Designing a minibinder against bacterial uroporphyrin-III C-methyltransferase

The starting design is a helical minibinder of 92 residues that lays its second helix across a patch of the target rich in arginine and lysine. All structures and effects on binding described here come from computational prediction, not from laboratory measurement.

Target: MSLSLKRAYEPADKSDGVRVLVDRLWPRGVKKAEASIDLWRKELAPSTELRKWFGHDPEKWSEFQQRYRAELKDNPGLAEIRALVREGKVTLIYGAKDEEHNQALVLKEVLEHGT

Starting design: GIEKAEYYLNKVEKYGSKDYLYEFTQAFADFYDDYKKKSEKEQAQYGEAISEVLGRSDKIFNLFVEASKEMLDEKDAKEFLAFSEKMAKEAQ

Here is the predicted structure of the unmutated complex.
């Protein structure tokens, strides 16, 4: 199983495999023609309400993870990504600056271990 | 709410910054995501405020349209901009 994370602002590489953007909004300053995004799956991103409440606040990180896992429950997009991972390399692409407290980390854990 | 979009609109008007334009566009898109889930009765409460925000400046509205096409996927942008154009016209 080969599932990785990469910020949208880092260069794309062939070793990334299928590149799946998991933000609701397109990352600022990244040109769509040059981004090499294979799939944009905004339905896997946190709800707008949850993202606004979290506000990138590390003190809310534990509760954010719990609430986002709950939002991901029964999301059909999880099965889609798991199927892609069974076929080859998948890299989840995200825009957040904080690499330690972002939704892509939680999504990767859910994809690997369940909600 | 729409208050955050208004805050950034005021910043765009004062400074003309592209960063504030993107903040305005994001804030309004976030507001719209919540707004479209509301009942018609609840939506009616926002009509005047939405029209004021989107109708304040034709120049800023045109920039907002381009920012929206950049930030949103094609389907979401089409829906969002159809709504936004309607509300901007109702500001007359």
């Amino acid at each position: 199983m080969s599932l990785s994370l990469k910020r949208a602002y880092e260069p794309a590489d062939k070793s990334d495999g299928v590149r799946v953007l998991v933000d609701r909004l397109w990352p600022r300053g990244v040109k769509k023609a040059e981004a090499s995004i294979d799939l944009w799956r905004k339905e896997l991103a946190p709800s707008t309400e949850l993202r606004k409440w979290f506000g990138h606040d590390p003190e809310k990180w534990s509760e954010f993870q719990q609430r986002y896992r709950a939002e991901l429950k029964d999301n059909p997009g999880l099965a889609e990504i798991r199927a892609l991972v069974r076929e080859g390399k998948v890299t989840l692409i995200y825009g957040a600056k904080d690499e330690e407290h972002n939704q892509a980390l939680v999504l990767k854990e859910v994809l690997e271990h369940g909600t | 709410g729409i208050e955050k979009a208004e805050y950034y609109l005021n910043k765009v008007e004062k400074y003309g910054s592209k960063d504030y334009l993107y903040e305005f566009t994001q804030a309004f898109a976030d507001f719209y995501d919540d707004y479209k889930k509301k009942s018609e009765k609840e939506q009616a409460q926002y009509g005047e405020a939405i029209s004021e925000v989107l109708g304040r400046s034709d120049k800023i509205f045109n920039l907002f349209v381009e920012a929206s096409k950049e930030m949103l996927d094609e389907k979401d942008a089409k829906e969002f901009l159809a709504f936004s154009e309607k509300m901007a016209k109702e500001a007359q």

On the binder's helix 2, Tyr22 rests against target Arg28, Glu23 forms a salt bridge with the same arginine, and Gln26 lies against target Leu25. Binder Asp30 pairs with target Arg24 and Arg51, Asp33 with target Arg24, and Asp34 with target Lys52. On helix 4, Lys69 and Met71 make backbone hydrogen bonds with target Lys32 and Trp26, respectively. Binder Asp73, in the following loop, and Asp76, on helix 5, both meet target Lys42. Each variant is built on the incumbent, the best design so far, and judged against it.

1. Problem: Does A29M with D76I compromise binding relative to the start? Solution: Yes, predicted binding falls sharply, and the start remains the incumbent. Binder Ala29 only grazes target Arg24, while Asp76 pairs with target Lys42. The variant cannot be placed reliably on the target. Added bulk at 29 or lost charge at 76 could be responsible.

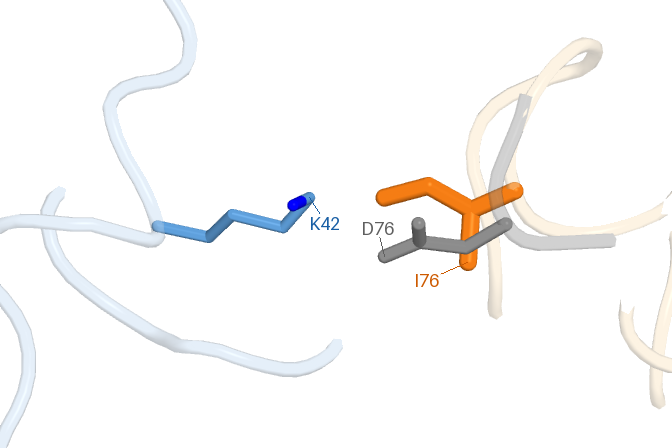
D76I overlaid on the earlier pose beside target Lys42, with the old side chain gray, the new one orange and the target's residues blue. Throughout, dashed lines are the polar contacts of just the one model drawn; some don't hold up in repeat predictions, and the text doesn't count them.

2. Problem: Would D76E hurt the binder's grip? Solution: No, the predicted grip improves, and this becomes the incumbent. The longer acid pairs with target Arg24 instead of Lys42, while binder Asp30 gives up its own bridge to Arg24. Glutamate probably helps by adding reach while keeping the charge.

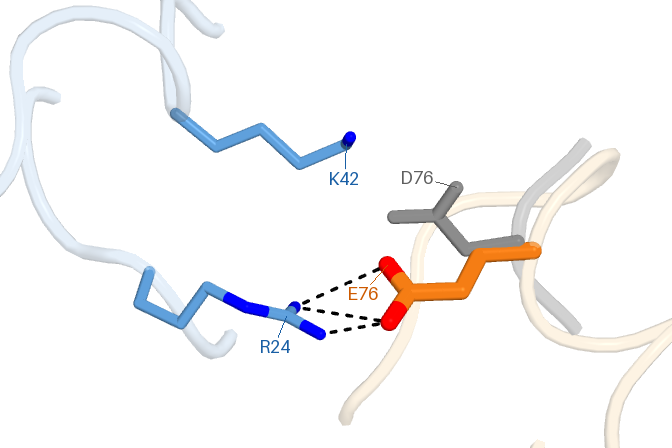
D76E with target Arg24 and Lys42.

3. Problem: Is L72I with D73Y a stronger binder, a weaker one, or unchanged? Solution: Much weaker in the model, so it is set aside. In the binder's loop, Leu72 has a backbone hydrogen bond to target Lys32, and Asp73 touches target Trp40 and pairs with Lys42. No dependable pose survives, perhaps because tyrosine removes the charge or isoleucine's branching strains the loop.

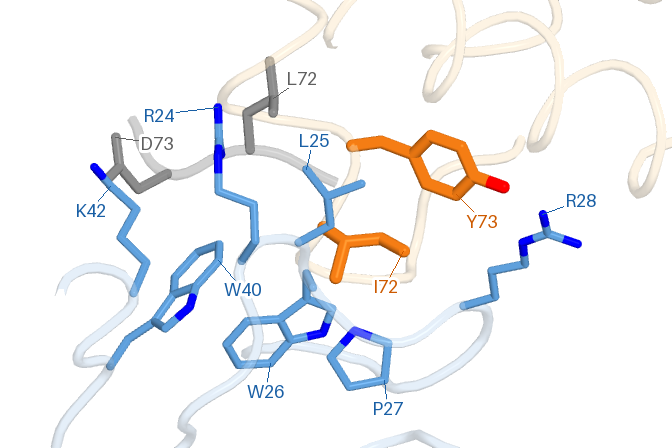
L72I and D73Y overlaid on the earlier pose, with target residues including Arg24, Trp40 and Lys42.

4. Problem: Would dropping L72W from the panel mean missing a better binder? Solution: No, drop it; computed binding declines steeply. Binder Leu72 bonds to target Lys32 through its backbone, yet tryptophan here leaves the docking uncertain. The large ring may not fit the loop's bound shape.

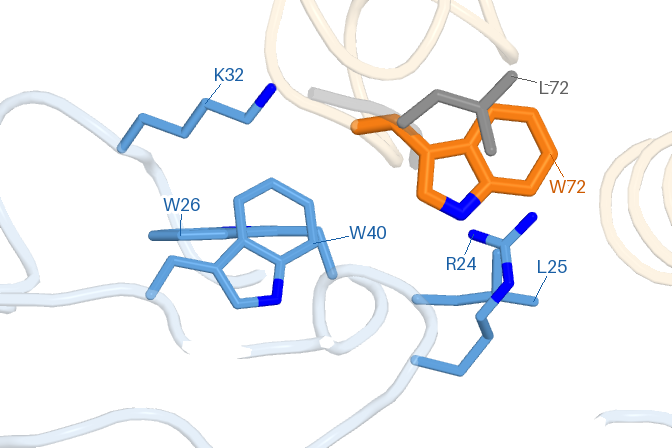
L72W overlaid on the earlier pose near target Arg24, Leu25, Trp26, Lys32 and Trp40.

5. Problem: Does D30N with D34A compromise binding? Solution: Yes, severely by prediction, and the incumbent stands. Binder Asp30 and Asp34 pair with target Arg51 and Lys52, respectively. With both neutralized, no convincing complex forms, which suggests that this stretch of helix 2 needs negative charge without showing which acid matters.

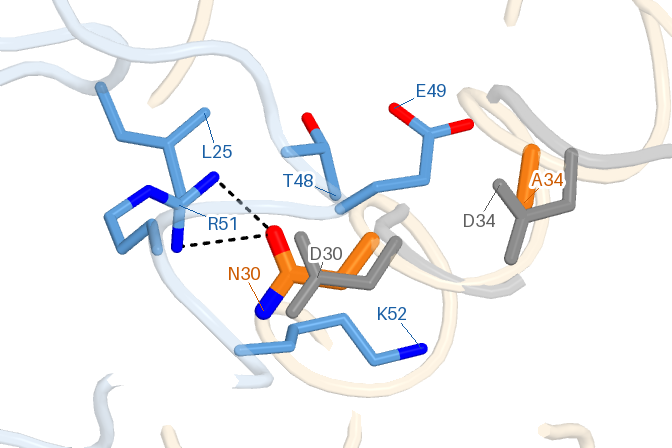
D30N and D34A with target Leu25, Thr48, Glu49, Arg51 and Lys52.

6. Problem: Would D19I with E76G hurt the grip? Solution: Yes, the modelled grip weakens greatly, and neither edit is kept. Binder Asp19 only brushes target Arg28, whereas Glu76 bridges to target Arg24. The variant has no reliable pose. Two acids are gone, and glycine may also loosen helix 5.

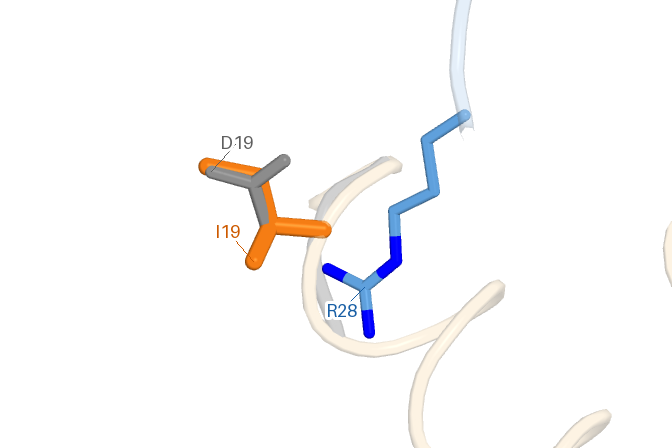
D19I overlaid on the earlier pose near target Arg28.

7. Problem: Where does E70A with D73S belong: stronger, weaker or unchanged? Solution: Predicted far weaker, so the incumbent stays. Binder Glu70 skims target Trp26, Gly29 and Lys32, while Asp73 meets target Trp40 and pairs with Lys42. Placement becomes uncertain. Losing that salt bridge seems the likelier cause, though neither edit is tested alone.

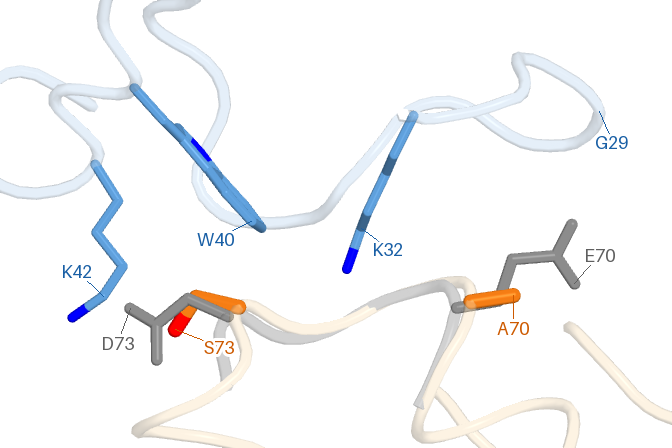
E70A and D73S overlaid on the earlier pose with target Gly29, Lys32, Trp40 and Lys42.

8. Problem: Would leaving out Y22E sacrifice a better binder? Solution: No, leave it out; expected binding is far poorer. The ring of binder Tyr22 lies against target Arg28, and glutamate in its place yields no trustworthy pose. An acid beside arginine looks attractive, but the broad aromatic surface apparently offers more here.

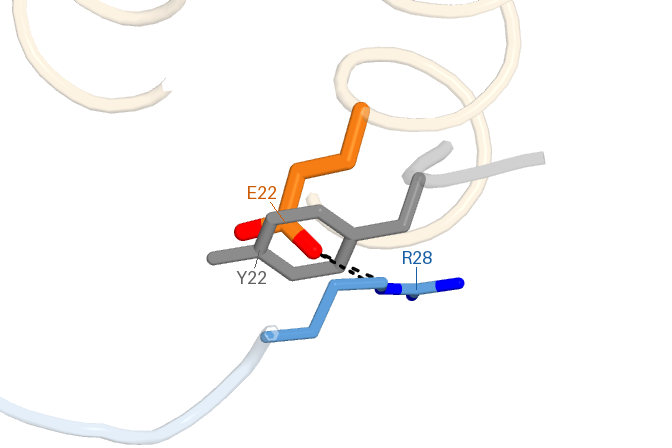
Y22E with target Arg28.

9. Problem: Does D33Q compromise binding? Solution: Yes, the predicted loss is large, and the edit is discarded. Binder Asp33 pairs with target Arg24 and sits against target Thr48, hydrogen-bonding to it. With glutamine the model finds no settled arrangement. The amide can still hydrogen-bond, so charge, length or both probably matter.

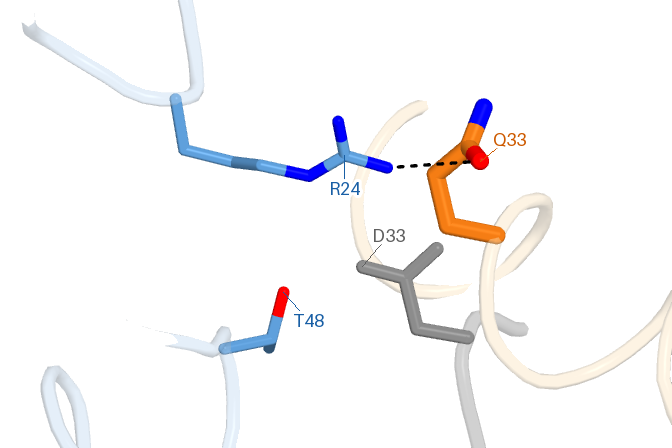
D33Q with target Arg24 and Thr48.

10. Problem: Would Q26E with D34I loosen the binder's hold? Solution: No, the computed hold improves, and both edits carry forward. Binder Glu26 still lies against target Leu25 and adds a salt bridge to Arg28. Binder Ile34 trades the bridge to target Lys52 for packing against Thr48 and Glu49, and binder Lys37 now pairs with that glutamate. Removing an acid near target Glu49 may ease repulsion, but the edits share the credit.

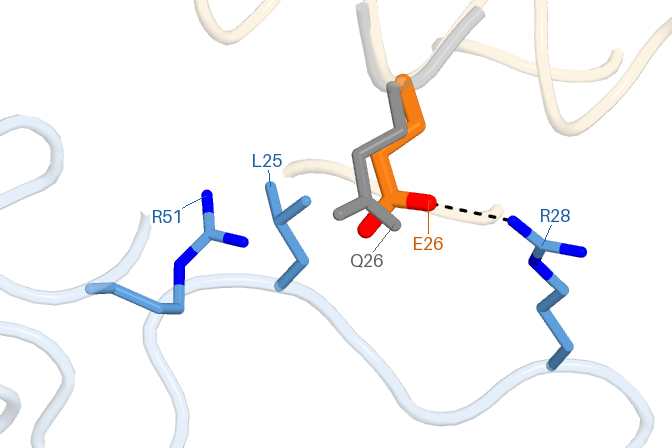
Q26E with target Leu25, Arg28 and Arg51.

11. Problem: Is D33E with I34L stronger, weaker or the same? Solution: Weaker by prediction, so neither is kept. Binder Glu33 retains the bridge to target Arg24 but loses its hydrogen bond and packing with Thr48, while Leu34 touches the same residues as isoleucine. Binder Glu26 gains a bridge to target Arg51, and Asp30 stops packing against target Lys52. The shorter acid plausibly fits position 33 better.

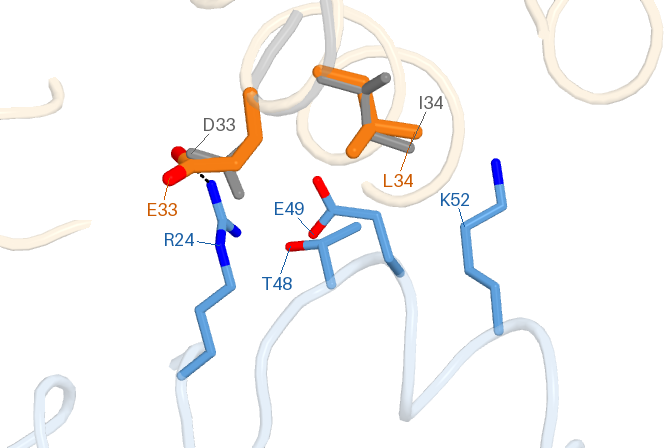
D33E and I34L with target Arg24, Thr48, Glu49 and Lys52.

12. Problem: Would dropping E23N with A27E mean missing a better binder? Solution: Yes, it is predicted to bind better and becomes the incumbent. Binder Ala27 has no consistent partner, but Glu27 reaches target Lys52. Binder Asn23 hydrogen-bonds to target Arg28 in place of a salt bridge, and Leu72 loses its bond to target Lys32. The new charge pair may outweigh those losses.

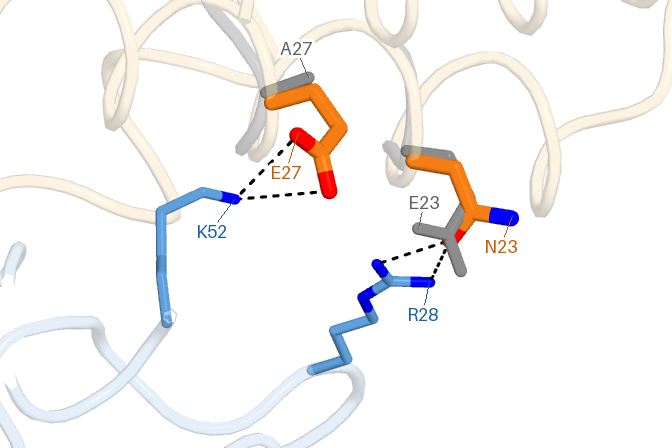
E23N and A27E with target Arg28 and Lys52.

13. Problem: Does D30T with D73I compromise binding? Solution: Yes, heavily in the model, and the incumbent holds. Binder Asp30 by now pairs with target Arg24, Arg51 and Lys52, and Asp73 with target Lys42. Neither replacement can form salt bridges, which probably explains why no credible pose emerges.

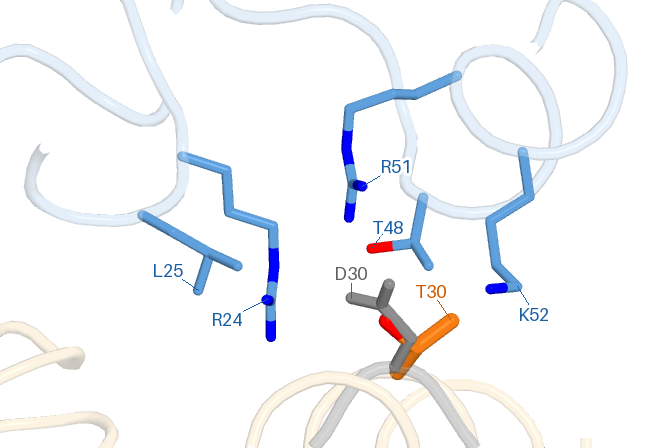
D30T overlaid on the earlier pose with target Arg24, Leu25, Thr48, Arg51 and Lys52.

14. Problem: Would E26Y with K37R hurt the grip? Solution: Yes, predicted binding weakens, and both are set aside. Binder Tyr26 keeps the contact with target Leu25 but forfeits the bridge to Arg28. Binder Arg37 pairs with target Glu49 as lysine does, so suspicion falls on the missing charge at 26.

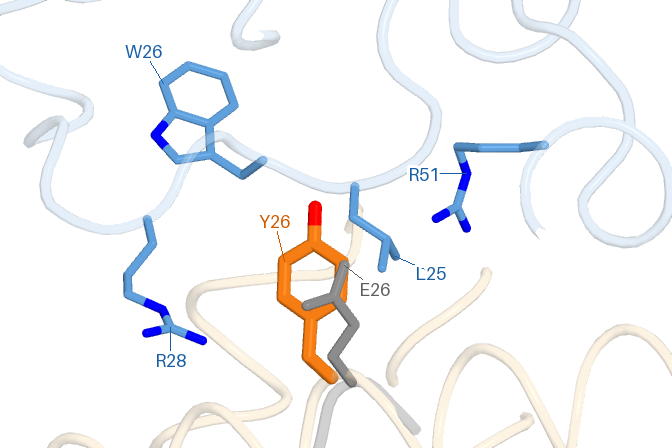
E26Y with target Leu25, Trp26, Arg28 and Arg51.

15. Problem: Which bin takes Y22T with E76W: stronger, weaker or no change? Solution: Much weaker as computed, leaving the incumbent in place. Binder Thr22 still touches target Arg28, though it is smaller than tyrosine. Binder Trp76 lies against target Arg24, Leu25 and Lys42, where glutamate bridges both basic residues. Packing seems a poor substitute for those bridges, and losing the ring at 22 may also hurt.

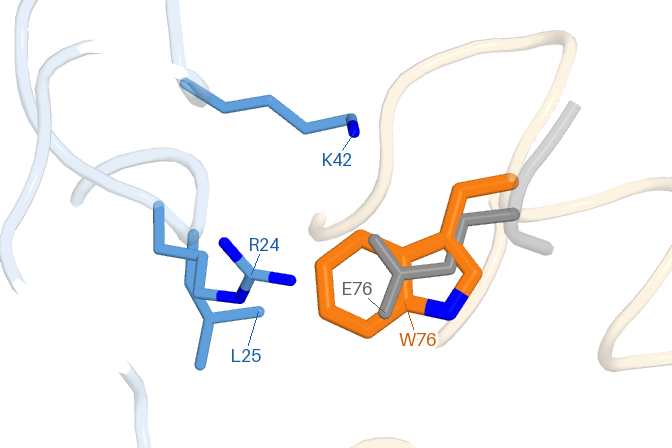
E76W with target Arg24, Leu25 and Lys42.

16. Problem: Would omitting E26V with D73W cost the panel a better binder? Solution: No, omit it; modelled binding drops sharply. The edits remove the acids linking binder position 26 to target Arg28 and position 73 to target Lys42, and the docking becomes unreliable. Hydrophobic side chains presumably serve these charged partners poorly.

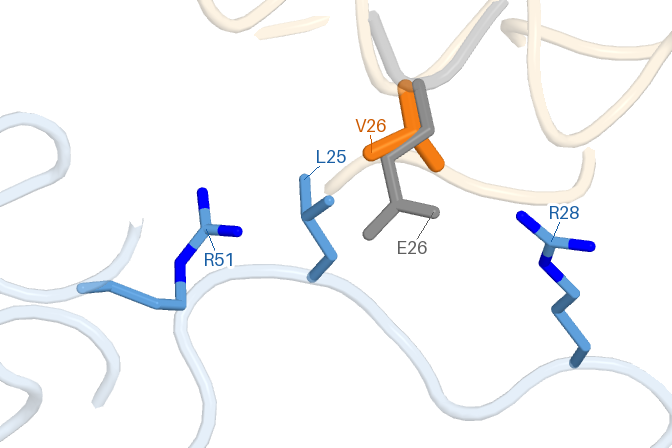
E26V overlaid on the earlier pose with target Leu25, Arg28 and Arg51.

17. Problem: Does D30S with E76G compromise binding? Solution: Yes, the prediction is far worse, and neither edit stays. Binder Ser30 offers only a hydrogen bond to target Arg51 in place of aspartate's salt bridges. Binder Gly76 loses glutamate's bridges and scarcely reaches target Lys42. Binder Lys4 also ends up near target Lys52, so repulsion may compound the lost attraction.

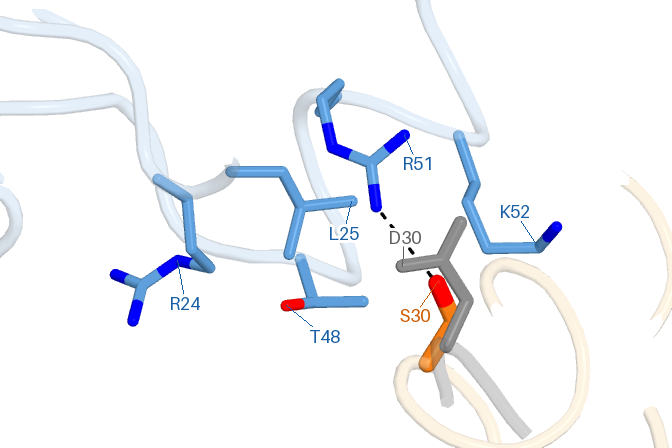
D30S with target Arg24, Leu25, Thr48, Arg51 and Lys52.

18. Problem: Would N23D with E70D weaken the binder's hold? Solution: No, the expected hold improves, making this the incumbent. Binder Asp23 turns a hydrogen bond with target Arg28 into a salt bridge, while Asp70, like glutamate, only grazes target Trp26 and Lys32. Binder Leu72 regains its bond to target Lys32, Asp33 no longer sits close to the like-charged target Glu49, and Glu76 touches target Lys42 without bridging it. The restored charge at 23 is a plausible, though unisolated, cause.

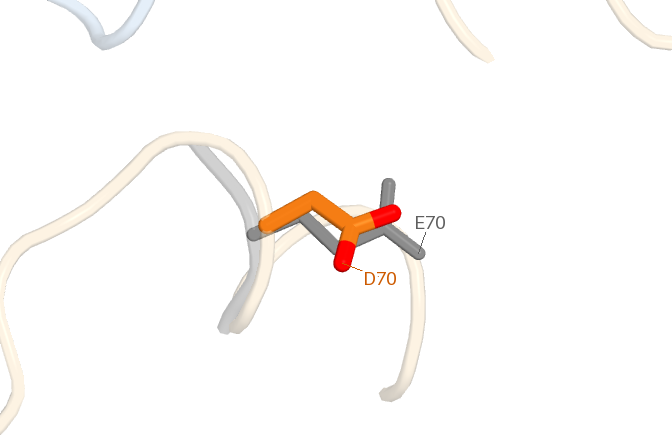
E70D, with no target residue close enough to draw.

19. Problem: Is Y22D with M71V stronger, weaker or unchanged? Solution: Predicted far weaker, so the incumbent remains. Binder Asp22 swaps ring packing for a salt bridge with target Arg28. Binder Val71 loses the backbone pairing with target Trp26, instead bonding to Arg24 and touching Leu25. The pose shifts: binder Asp70 and Glu76 gain bridges, but Asp23 and Glu26 lose theirs to target Arg28, as does Asp30 to target Arg51. The new pairs apparently cannot make up for the disrupted ones.

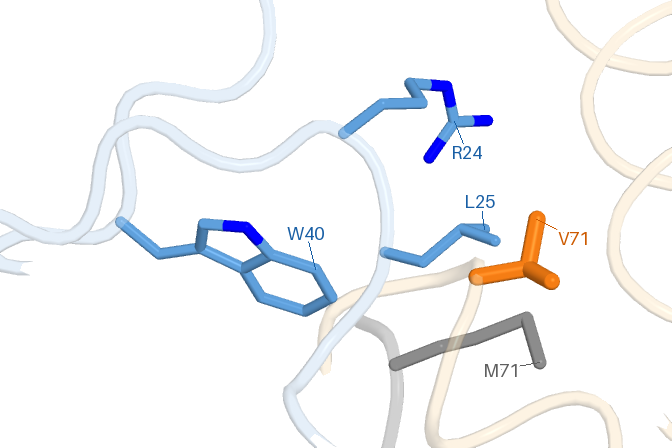
M71V, with the old binder overlaid on the new pose, near target Arg24, Leu25 and Trp40.

The best design overall is variant 18, predicted to bind far better than the start. It carries E23D, Q26E, A27E, D34I, E70D and D76E.

Final design: GIEKAEYYLNKVEKYGSKDYLYDFTEEFADFYDIYKKKSEKEQAQYGEAISEVLGRSDKIFNLFVEASKDMLDEKEAKEFLAFSEKMAKEAQ

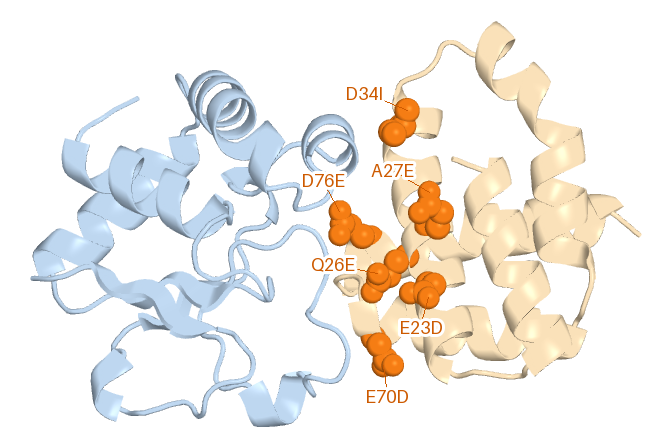
The final complex, with the target pale blue, the binder pale orange and side chains that differ from the start as orange spheres.

The predictions favor an acidic face on the binder's helix 2: Asp19, Asp23 and Glu26 toward target Arg28, Glu27 toward target Lys52, Asp30 between target Arg51 and Lys52, and a short Asp33 joining target Arg24 and Thr48. They also favor acids at the binder's other contact patch, with Asp73 by target Lys42 and the longer Glu76 reaching target Arg24.

Acid is not favored everywhere. The best modelled interface keeps aromatic Tyr22 against target Arg28, puts hydrophobic Ile34 and basic Lys37 beside target Glu49, and preserves the backbone hydrogen bonds from binder Lys69, Met71 and Leu72 to target Trp26 and Lys32. Single edits argue against glutamate at 22, glutamine at 33 and tryptophan at 72. Paired edits, less decisively, argue against removing the acids at binder positions 26, 30, 73 and 76.